# Mutating a nanobody against an archaeal cytoskeletal protein

The starting design is a nanobody whose three binding loops, the CDRs, lie against a polymer-forming cytoskeletal protein from Archaeoglobales. Every structure and binding outcome here is a computed prediction, not a measurement.

Target sequence: MFMVDRERSVAIVRNGGVVTRHLRFDGKILAGLRVIFWGNIEAKDVYLGKGCVVMGRITCDRAVIGACTRFNEIFADEVLIQGRCLGRYVKARNVHIAEGCVIGEVEADEKIVIDGNSKLGKLNAKKILASSEGGGGET

Starting nanobody: QVQLQESGGGLVQPGGSLRLSCAASGSIFRPYMMGWYRQAPGKQREPVAISPDEDRTAYAEPVKGRFTISRDNAQNKVYLQMNSLKPEDTAVYYCWLWSVSLTPISWGQGTQVTVSS

Here is the predicted structure of the unmutated complex.
């Protein structure tokens, strides 16, 4: 279920885990595949595997959101959102969004980078960089 | 806008069963999640069961093995079958729906479940 390596400041949630309480950890949280978080996550770094669900708020310095993850709100400094994620709100300094995502609102103090096609409701940043797929003839 | 209508609450003796229903209507966007929270008097709202998609369910530890969540996607309904009820299950049970696309979590008005000792 939940394993802690105090020397490396890492907490691990195994594949298919269900966390029904708020998590606060002064370090890195590594979640495996298809983990469900019912509450908030507060940490320095949050790494989620594929297919996770986060119903609460993620607050951290760096978030890496695995593909096909459903999230509510993310507040961070740096956010990387892998493909086909669904979420309501992201606020960070820099945000990177891969293809196939559906996100209600994204606010970045500096930059939003968008790779591929996503459905993004509202975007706010100093710089927004968007590209299509690299295939050269599709879309 | 999503509207949620709960039903099925009531008074039951310990060891009894109840089946809660929640019907969702309005502007519902797929994919969506549905589930149940409960709140006992003077306590914080706590999770009970979640159906994050058609294939998965998850339960809070106090209800695991006794409660079963199910959903009818054609009618946008979610159910909570509650067996082996205990006095500590007494609470207002809230249905919720979350379309992760663009909207906040929607909540029902709640249905009272009372398990008398």
């Amino acid at each position: 279920m939940f394993m802690v390596d105090r020397e490396r400041s890492v907490a691990i949630v195994r594949n298919g885990g269900v966390v029904t309480r708020h998590l606060r950890f002064d370090g890195k949280i590594l979640a495996g595949l298809r983990v469900i978080f019912w509450g908030n996550i507060e940490a320095k770094d949050v790494y989620l595997g594929k297919g996770c669900v986060v119903m609460g708020r993620i607050t951290c310095d760096r978030a890496v959101i695995g593909a096909c993850t459903r999230f509510n709100e993310i507040f961070a400094d740096e956010v990387l959102i892998q493909g086909r994620c669904l979420g309501r709100y992201v606020k960070a300094r820099n945000v990177h969004i891969a293809e196939g995502c559906v996100i209600g609102e994204v606010e970045a103090d500096e930059k939003i980078v968008i790779d591929g096609n996503s459905k993004l409701g509202k975007l706010n940043a100093k710089k927004i960089l968007a590209s299509s797929e690299g295939g050269g003839g599709e879309t | 806008q999503v509207q949620l209508q709960e039903s099925g609450g009531g008074l039951v003796q310990p060891g009894g069963s109840l089946r809660l229903s929640c019907a969702a209507s309005g502007s519902i966007f797929r994919p969506y999640m549905m589930g149940w929270y409960r709140q006992a008097p003077g306590k914080q709202r706590e999770p009970v069961a979640i159906s994050p998609d058609e294939d998965r369910t998850a339960y809070a530890e106090p209800v695991k093995g006794r409660f079963t969540i199910s959903r009818d996607n054609a009618q946008n309904k979610v159910y909570l079958q509650m067996n082996s009820l205990k006095p500590e299950d007494t609470a207002v049970y809230y249905c919720w729906l979350w379309s992760v696309s663009l909207t906040p979590i929607s909540w029902g008005q709640g249905t009272q479940v009372t398990v008398s000792s």

Residues are numbered sequentially along each chain, without an antibody numbering scheme.

The starting interface is mostly hydrophobic. In CDR1, Pro31 rests on target Leu86, and Met33 on target Val53 and Arg70. Framework Pro47 and CDR2's Ile50 meet target Trp38, while Arg56 hydrogen-bonds to the backbone of target Gly51. In CDR3, Trp96 and Trp98 cover target Met55, and Val100 also reaches target Leu86.

Each round mutates the baseline, meaning the best design so far.

## Round 1: What do Arg56Tyr, Thr103Lys and Pro104Gly do together?

Result: Predicted binding is weaker, and the starting design stays.

In the baseline, Arg56 bonds to target Gly51, while CDR3's Thr103 and Pro104 only graze target Arg88. Swapping proline for glycine may loosen that loop, but the model cannot place the variant reliably, and no single mutation can be blamed.

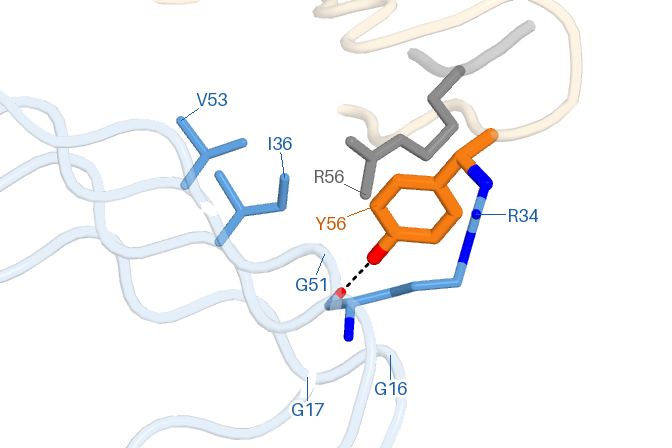
Arg56Tyr near target Arg34, Ile36 and Gly51, with the old side chain gray, the new one orange and target residues blue. The close-ups each come from a single predicted structure, whose polar contacts are dashed; the discussion ignores those that don't recur across predictions.

## Round 2: How do Pro31Asp, Pro52Leu and Leu102Ile fare?

Result: This variant scores below the baseline and is dropped.

Pro31 lies against target Leu86, Pro52 in CDR2 skims target Ile36 and Val53, and Leu102 in CDR3 rests on target Gly104. Putting charged aspartate beside a leucine could be costly, though the new pose is too uncertain to confirm it.

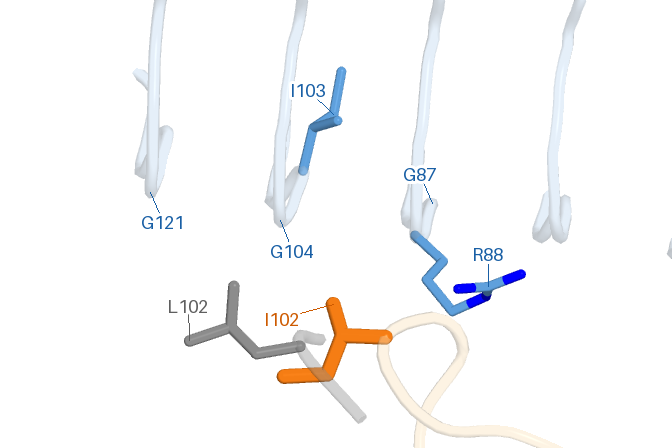
Leu102Ile near target Arg88, Ile103 and Gly104.

## Round 3: What happens with Tyr59Thr?

Result: Predicted binding is essentially unchanged, so the baseline stays.

This CDR2 tyrosine only brushes target Trp38, and the smaller threonine does likewise. The aromatic ring apparently contributes little here.

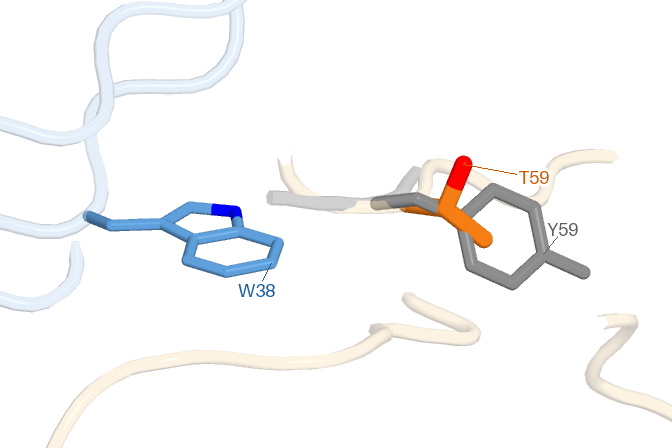
Tyr59Thr beside target Trp38.

## Round 4: What about Tyr32Asp with Trp96Tyr?

Result: The pair scores level with the baseline and is not kept.

CDR1's Tyr32 has a faint contact with target Arg70, and aspartate makes no lasting contact despite its complementary charge. In CDR3, Tyr96 covers target Met55 as tryptophan did, suggesting that either ring suits the methionine.

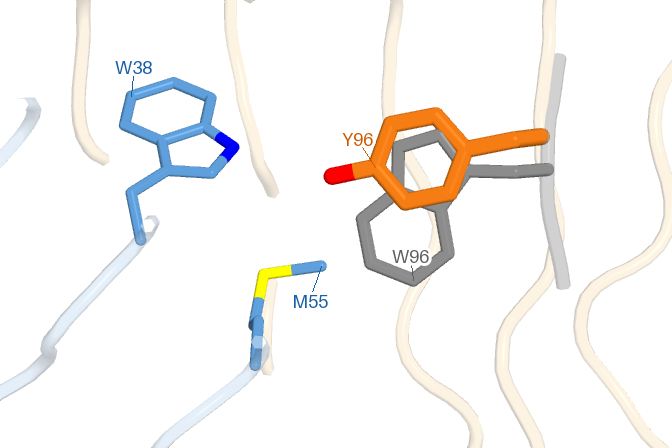
Trp96Tyr beside target Trp38 and Met55.

## Round 5: Do Asp53Glu, Tyr59Ala and Leu102Phe change anything?

Result: The variant is predicted to bind about as well as the baseline, which stays.

Neither acid at CDR2 position 53 holds a target contact. Ala59 grazes target Val18 instead of Trp38, and the larger Phe102 spans target Gly104 and Gly121. Binder Pro47 and Pro52 settle against target Thr20 and Val53 respectively, while Ala58 loses its packing with target Val18. These shifts bring no net gain.

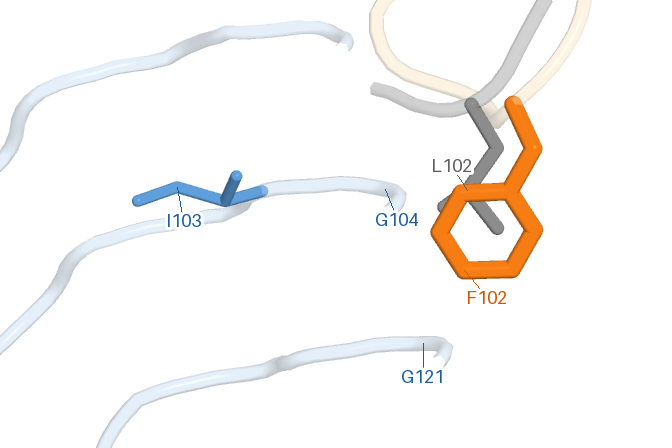
Leu102Phe near target Ile103, Gly104 and Gly121.

## Round 6: Where do Pro31Tyr, Pro52Gln and Ser101His lead?

Result: This combination is less likely to bind, by the model, and is set aside.

CDR3's Ser101 has no lasting contact to lose. The two prolines sit by hydrophobic target residues, Leu86 for one and Ile36 and Val53 for the other, where larger, more polar replacements may fit poorly. With no dependable pose, that remains a guess.

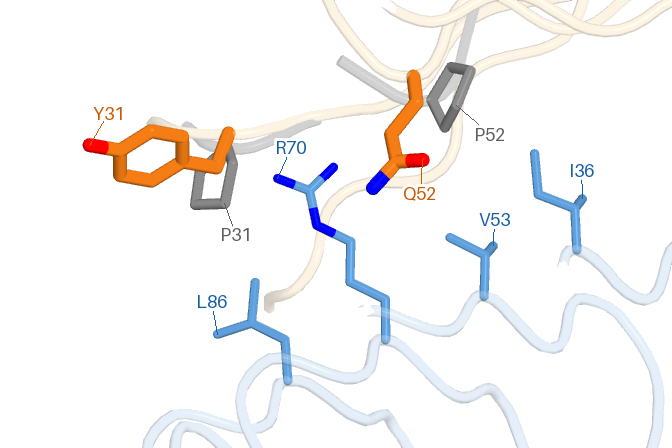
Pro52Gln and Pro31Tyr, overlaid on the baseline pose, near target Ile36, Val53, Arg70 and Leu86.

## Round 7: What does Tyr59Trp do?

Result: The mutation is predicted to weaken binding and is discarded.

Tyrosine's light touch on target Trp38 gives way to a complex the model cannot settle. Since threonine and alanine were tolerated, this position may accept a smaller side chain more readily than a bulkier one.

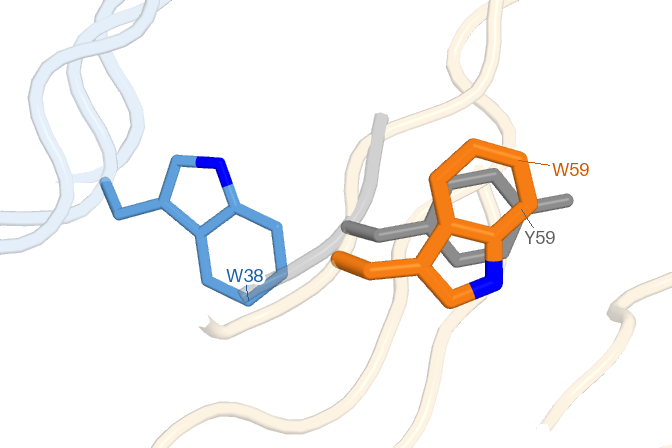
Tyr59Trp beside target Trp38.

## Round 8: How about Asp53Pro, Ser101Ile and Leu102Ile?

Result: The baseline scores above this variant and stays.

Of the original residues, only Leu102 holds a steady contact, with target Gly104. Proline and isoleucine both restrict backbone shape and might disturb CDR2 and CDR3, but the unreliable pose leaves the cause open.

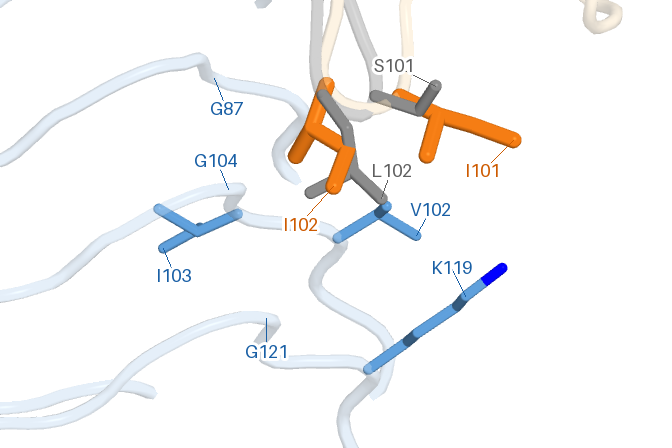
Leu102Ile and Ser101Ile, overlaid on the baseline pose, near target Val102, Ile103 and Gly104.

## Round 9: What comes of Arg56Trp and Ile105Thr?

Result: Predicted binding is much stronger, and this becomes the baseline.

Trp56 trades arginine's hydrogen bond to target Gly51 for packing against target Arg34, Ile36 and Val53. A broad ring suits those nonpolar side chains and arginine's long stem. In CDR3, Ile105 had no steady partner, whereas threonine's hydroxyl can hydrogen-bond, and Thr105 bonds to target Arg88.

Binder Trp98 also gains a hydrogen bond to target Asn72 while leaving Phe71, and the shifts at Pro47, Pro52 and Ala58 from round 5 recur. Either mutation, or both, could drive the gain.

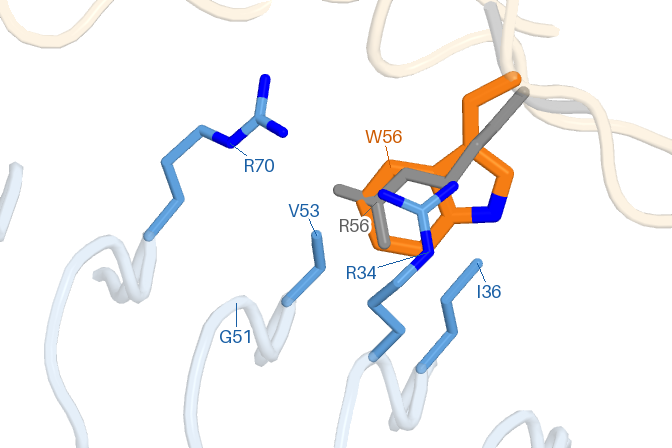
Arg56Trp among target Arg34, Ile36, Gly51 and Val53.

## Round 10: What follows from Tyr59Trp, Ser99Lys and Val100Leu?

Result: The variant is predicted to bind far worse and is dropped.

In the baseline CDR3, Ser99 bonds through its backbone to target Arg88, and Val100 nestles against target Leu86, Gly87 and Val102. Lysine could repel the arginine, and leucine could crowd the site. However, no trustworthy pose emerges, and Tyr59Trp was already unfavorable alone.

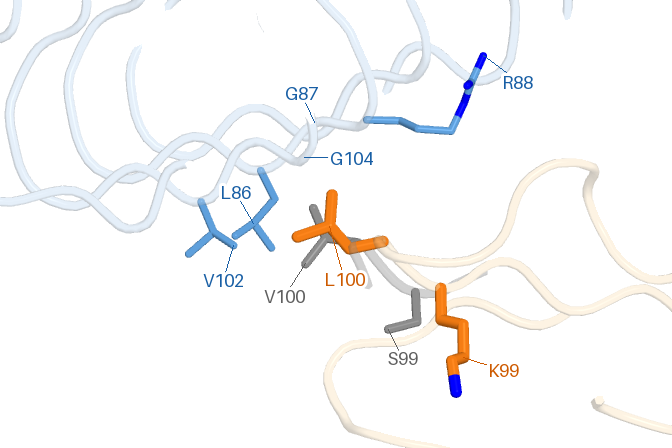
Val100Leu and Ser99Lys near target Leu86, Gly87, Arg88 and Val102.

## Round 11: How do Tyr59Phe, Leu102Val and Thr105Tyr compare?

Result: They score below the baseline and are not kept.

Phe59 still skims target Trp38. Binder Val102 exchanges leucine's packing against target Gly104 for a backbone hydrogen bond to target Arg88. Tyr105 gives up threonine's bond to that arginine, instead lying against target Met55 and hydrogen-bonding to its backbone and to Asn72. The lost contacts may outweigh the new ones, but they do not clearly explain the drop.

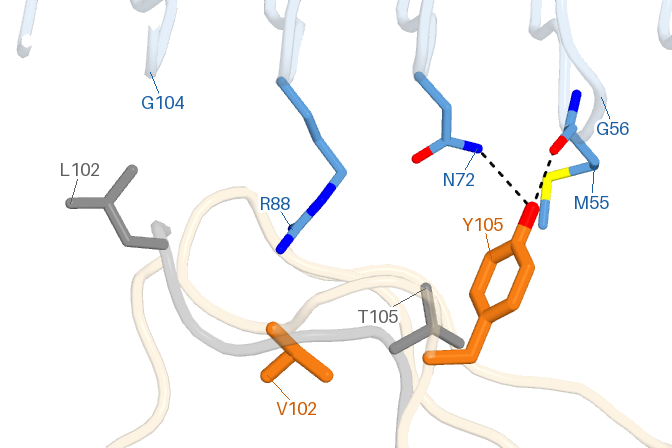
Thr105Tyr and Leu102Val near target Met55, Asn72, Arg88 and Gly104.

## Round 12: What is the effect of Met33Arg, Tyr59Ile and Trp98Ile?

Result: Predicted binding is far weaker, so the baseline stays.

Met33 lies against target Val53, Met55 and Arg70. Trp98 spans target Met55, Arg70, Asn72, Leu86 and Arg88, and hydrogen-bonds to Asn72. Isoleucine offers neither that reach nor that bond, while Arg33 would bring positive charge near target Arg70. Both plausibly matter more than the peripheral position 59, though the model finds no convincing pose.

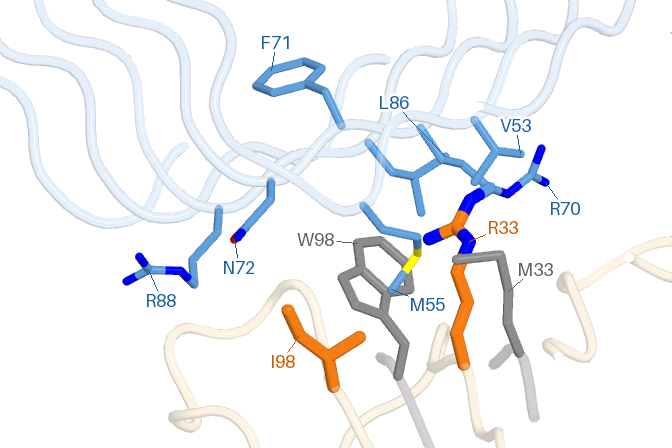
Trp98Ile and Met33Arg near target Val53, Met55, Arg70 and Asn72.

## Round 13: What does Trp56Tyr do by itself?

Result: It is predicted to weaken binding sharply and is not kept.

Tryptophan covers target Arg34, Ile36 and Val53, while the tyrosine variant cannot be placed with confidence. With the rest of CDR2 as it stands, the larger ring seems important to holding the pose.

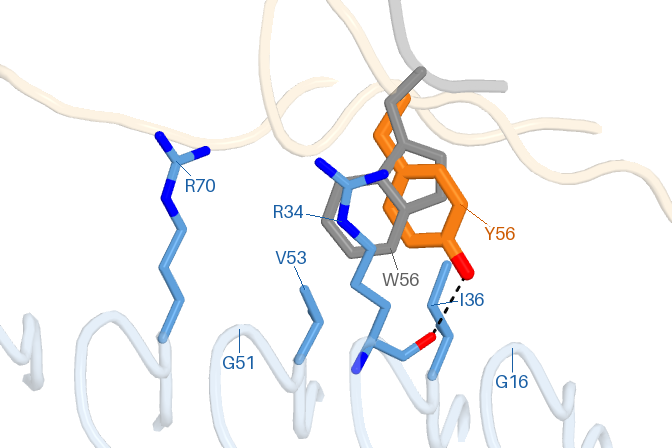
Trp56Tyr near target Arg34, Ile36, Gly51 and Val53.

## Round 14: What happens with Pro52Val?

Result: Predicted binding is stronger, and Val52 joins the baseline.

Like proline, valine rests against target Val53 and hydrogen-bonds through its backbone to target Arg70, so the contacts do not explain the gain. Valine may let CDR2 relax while remaining compact and nonpolar, unlike the longer leucine and glutamine in earlier combinations.

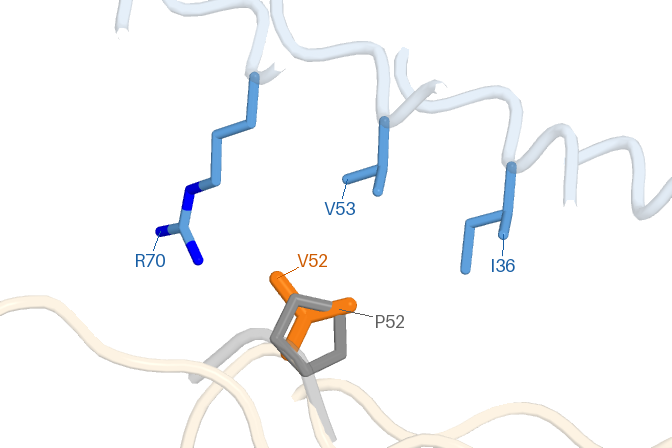
Pro52Val near target Ile36, Val53 and Arg70.

## Round 15: How does Trp56Tyr fare alongside Val52?

Result: It scores about even with the baseline, so Trp56 stays.

Tyrosine keeps the packing against target Arg34 and Ile36, loses it at Val53, and hydrogen-bonds to the backbones of target Arg34 and Gly51. Binder Val52 swaps its bond to target Arg70 for packing, and Ala58 meets target Ile36.

Only position 52 differs from round 13, so the effect of this mutation depends on that neighbor. Perhaps valine lets the loop position tyrosine to bond.

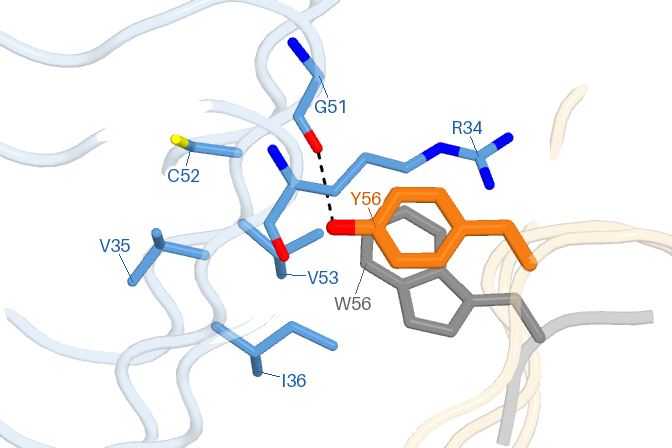
Trp56Tyr near target Arg34, Ile36, Gly51 and Val53.

## Round 16: What do Trp56Tyr, Ala58Gly and Thr103Lys do together?

Result: The variant is predicted to bind better and becomes the baseline.

Tyr56 bonds to the backbones of target Arg34 and Gly51 while retaining tryptophan's packing against Arg34, Ile36 and Val53. Binder Ile50 gains contact with target Ile36, Val52 leans against target Arg70, and Asp55 makes a backbone hydrogen bond to target Arg34.

Gly58 and Lys103 touch the target only lightly, as their predecessors did. Since Trp56Tyr alone was neutral, one or both probably contribute. Glycine might let CDR2 settle closer, but neither is tested alone.

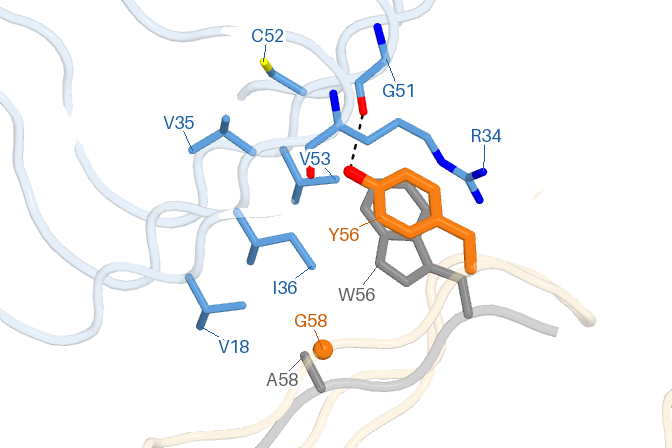
Trp56Tyr and Ala58Gly near target Val18, Arg34, Ile36 and Gly51.

## The final design and what this target wants

The round 16 design is the best overall, with a confidently modelled interface and predicted binding far stronger than the start. It carries Pro52Val, Arg56Tyr, Ala58Gly, Thr103Lys and Ile105Thr.

Final nanobody: QVQLQESGGGLVQPGGSLRLSCAASGSIFRPYMMGWYRQAPGKQREPVAISVDEDYTGYAEPVKGRFTISRDNAQNKVYLQMNSLKPEDTAVYYCWLWSVSLKPTSWGQGTQVTVSS

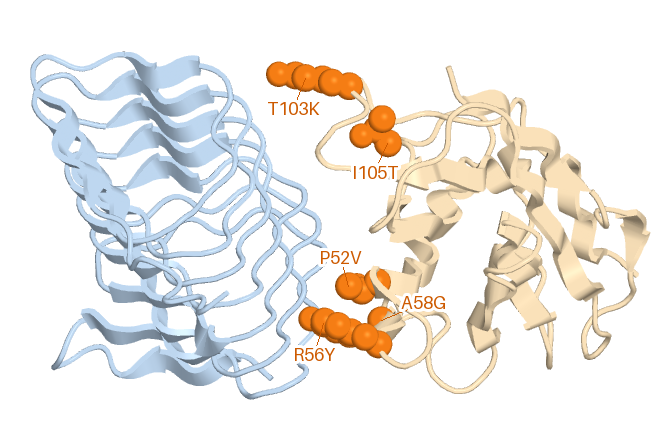
The whole final complex, with the target pale blue, the binder pale orange and side chains that differ from the start as orange spheres.

The predictions favor hydrophobic cover over the target's loops, edged with hydrogen bonds. In CDR2, that means compact valine at 52 and an aromatic ring at 56 against target Arg34, Ile36 and Val53. Tyrosine suits that spot when paired with Val52, while tryptophan also works with Pro52.

At the center, they favor keeping binder Met33, Trp98 and an aromatic residue at 96 around target Met55, with Tyr37, Pro47 and Ile50 against target Trp38. Small, nonpolar Pro31 and Val100 cover target Leu86. Target Arg88 takes hydrogen bonds from the small, polar Thr105 and through backbone contacts at binder positions 99 and 102.

The predictions argue against tryptophan at 59 and against pairing Tyr56 with Pro52. More tentatively, because these mutations come only in combinations, they disfavor positive charge at 33 or 99, charged or bulky residues at 31, isoleucine at 102, and losing the ring at 98.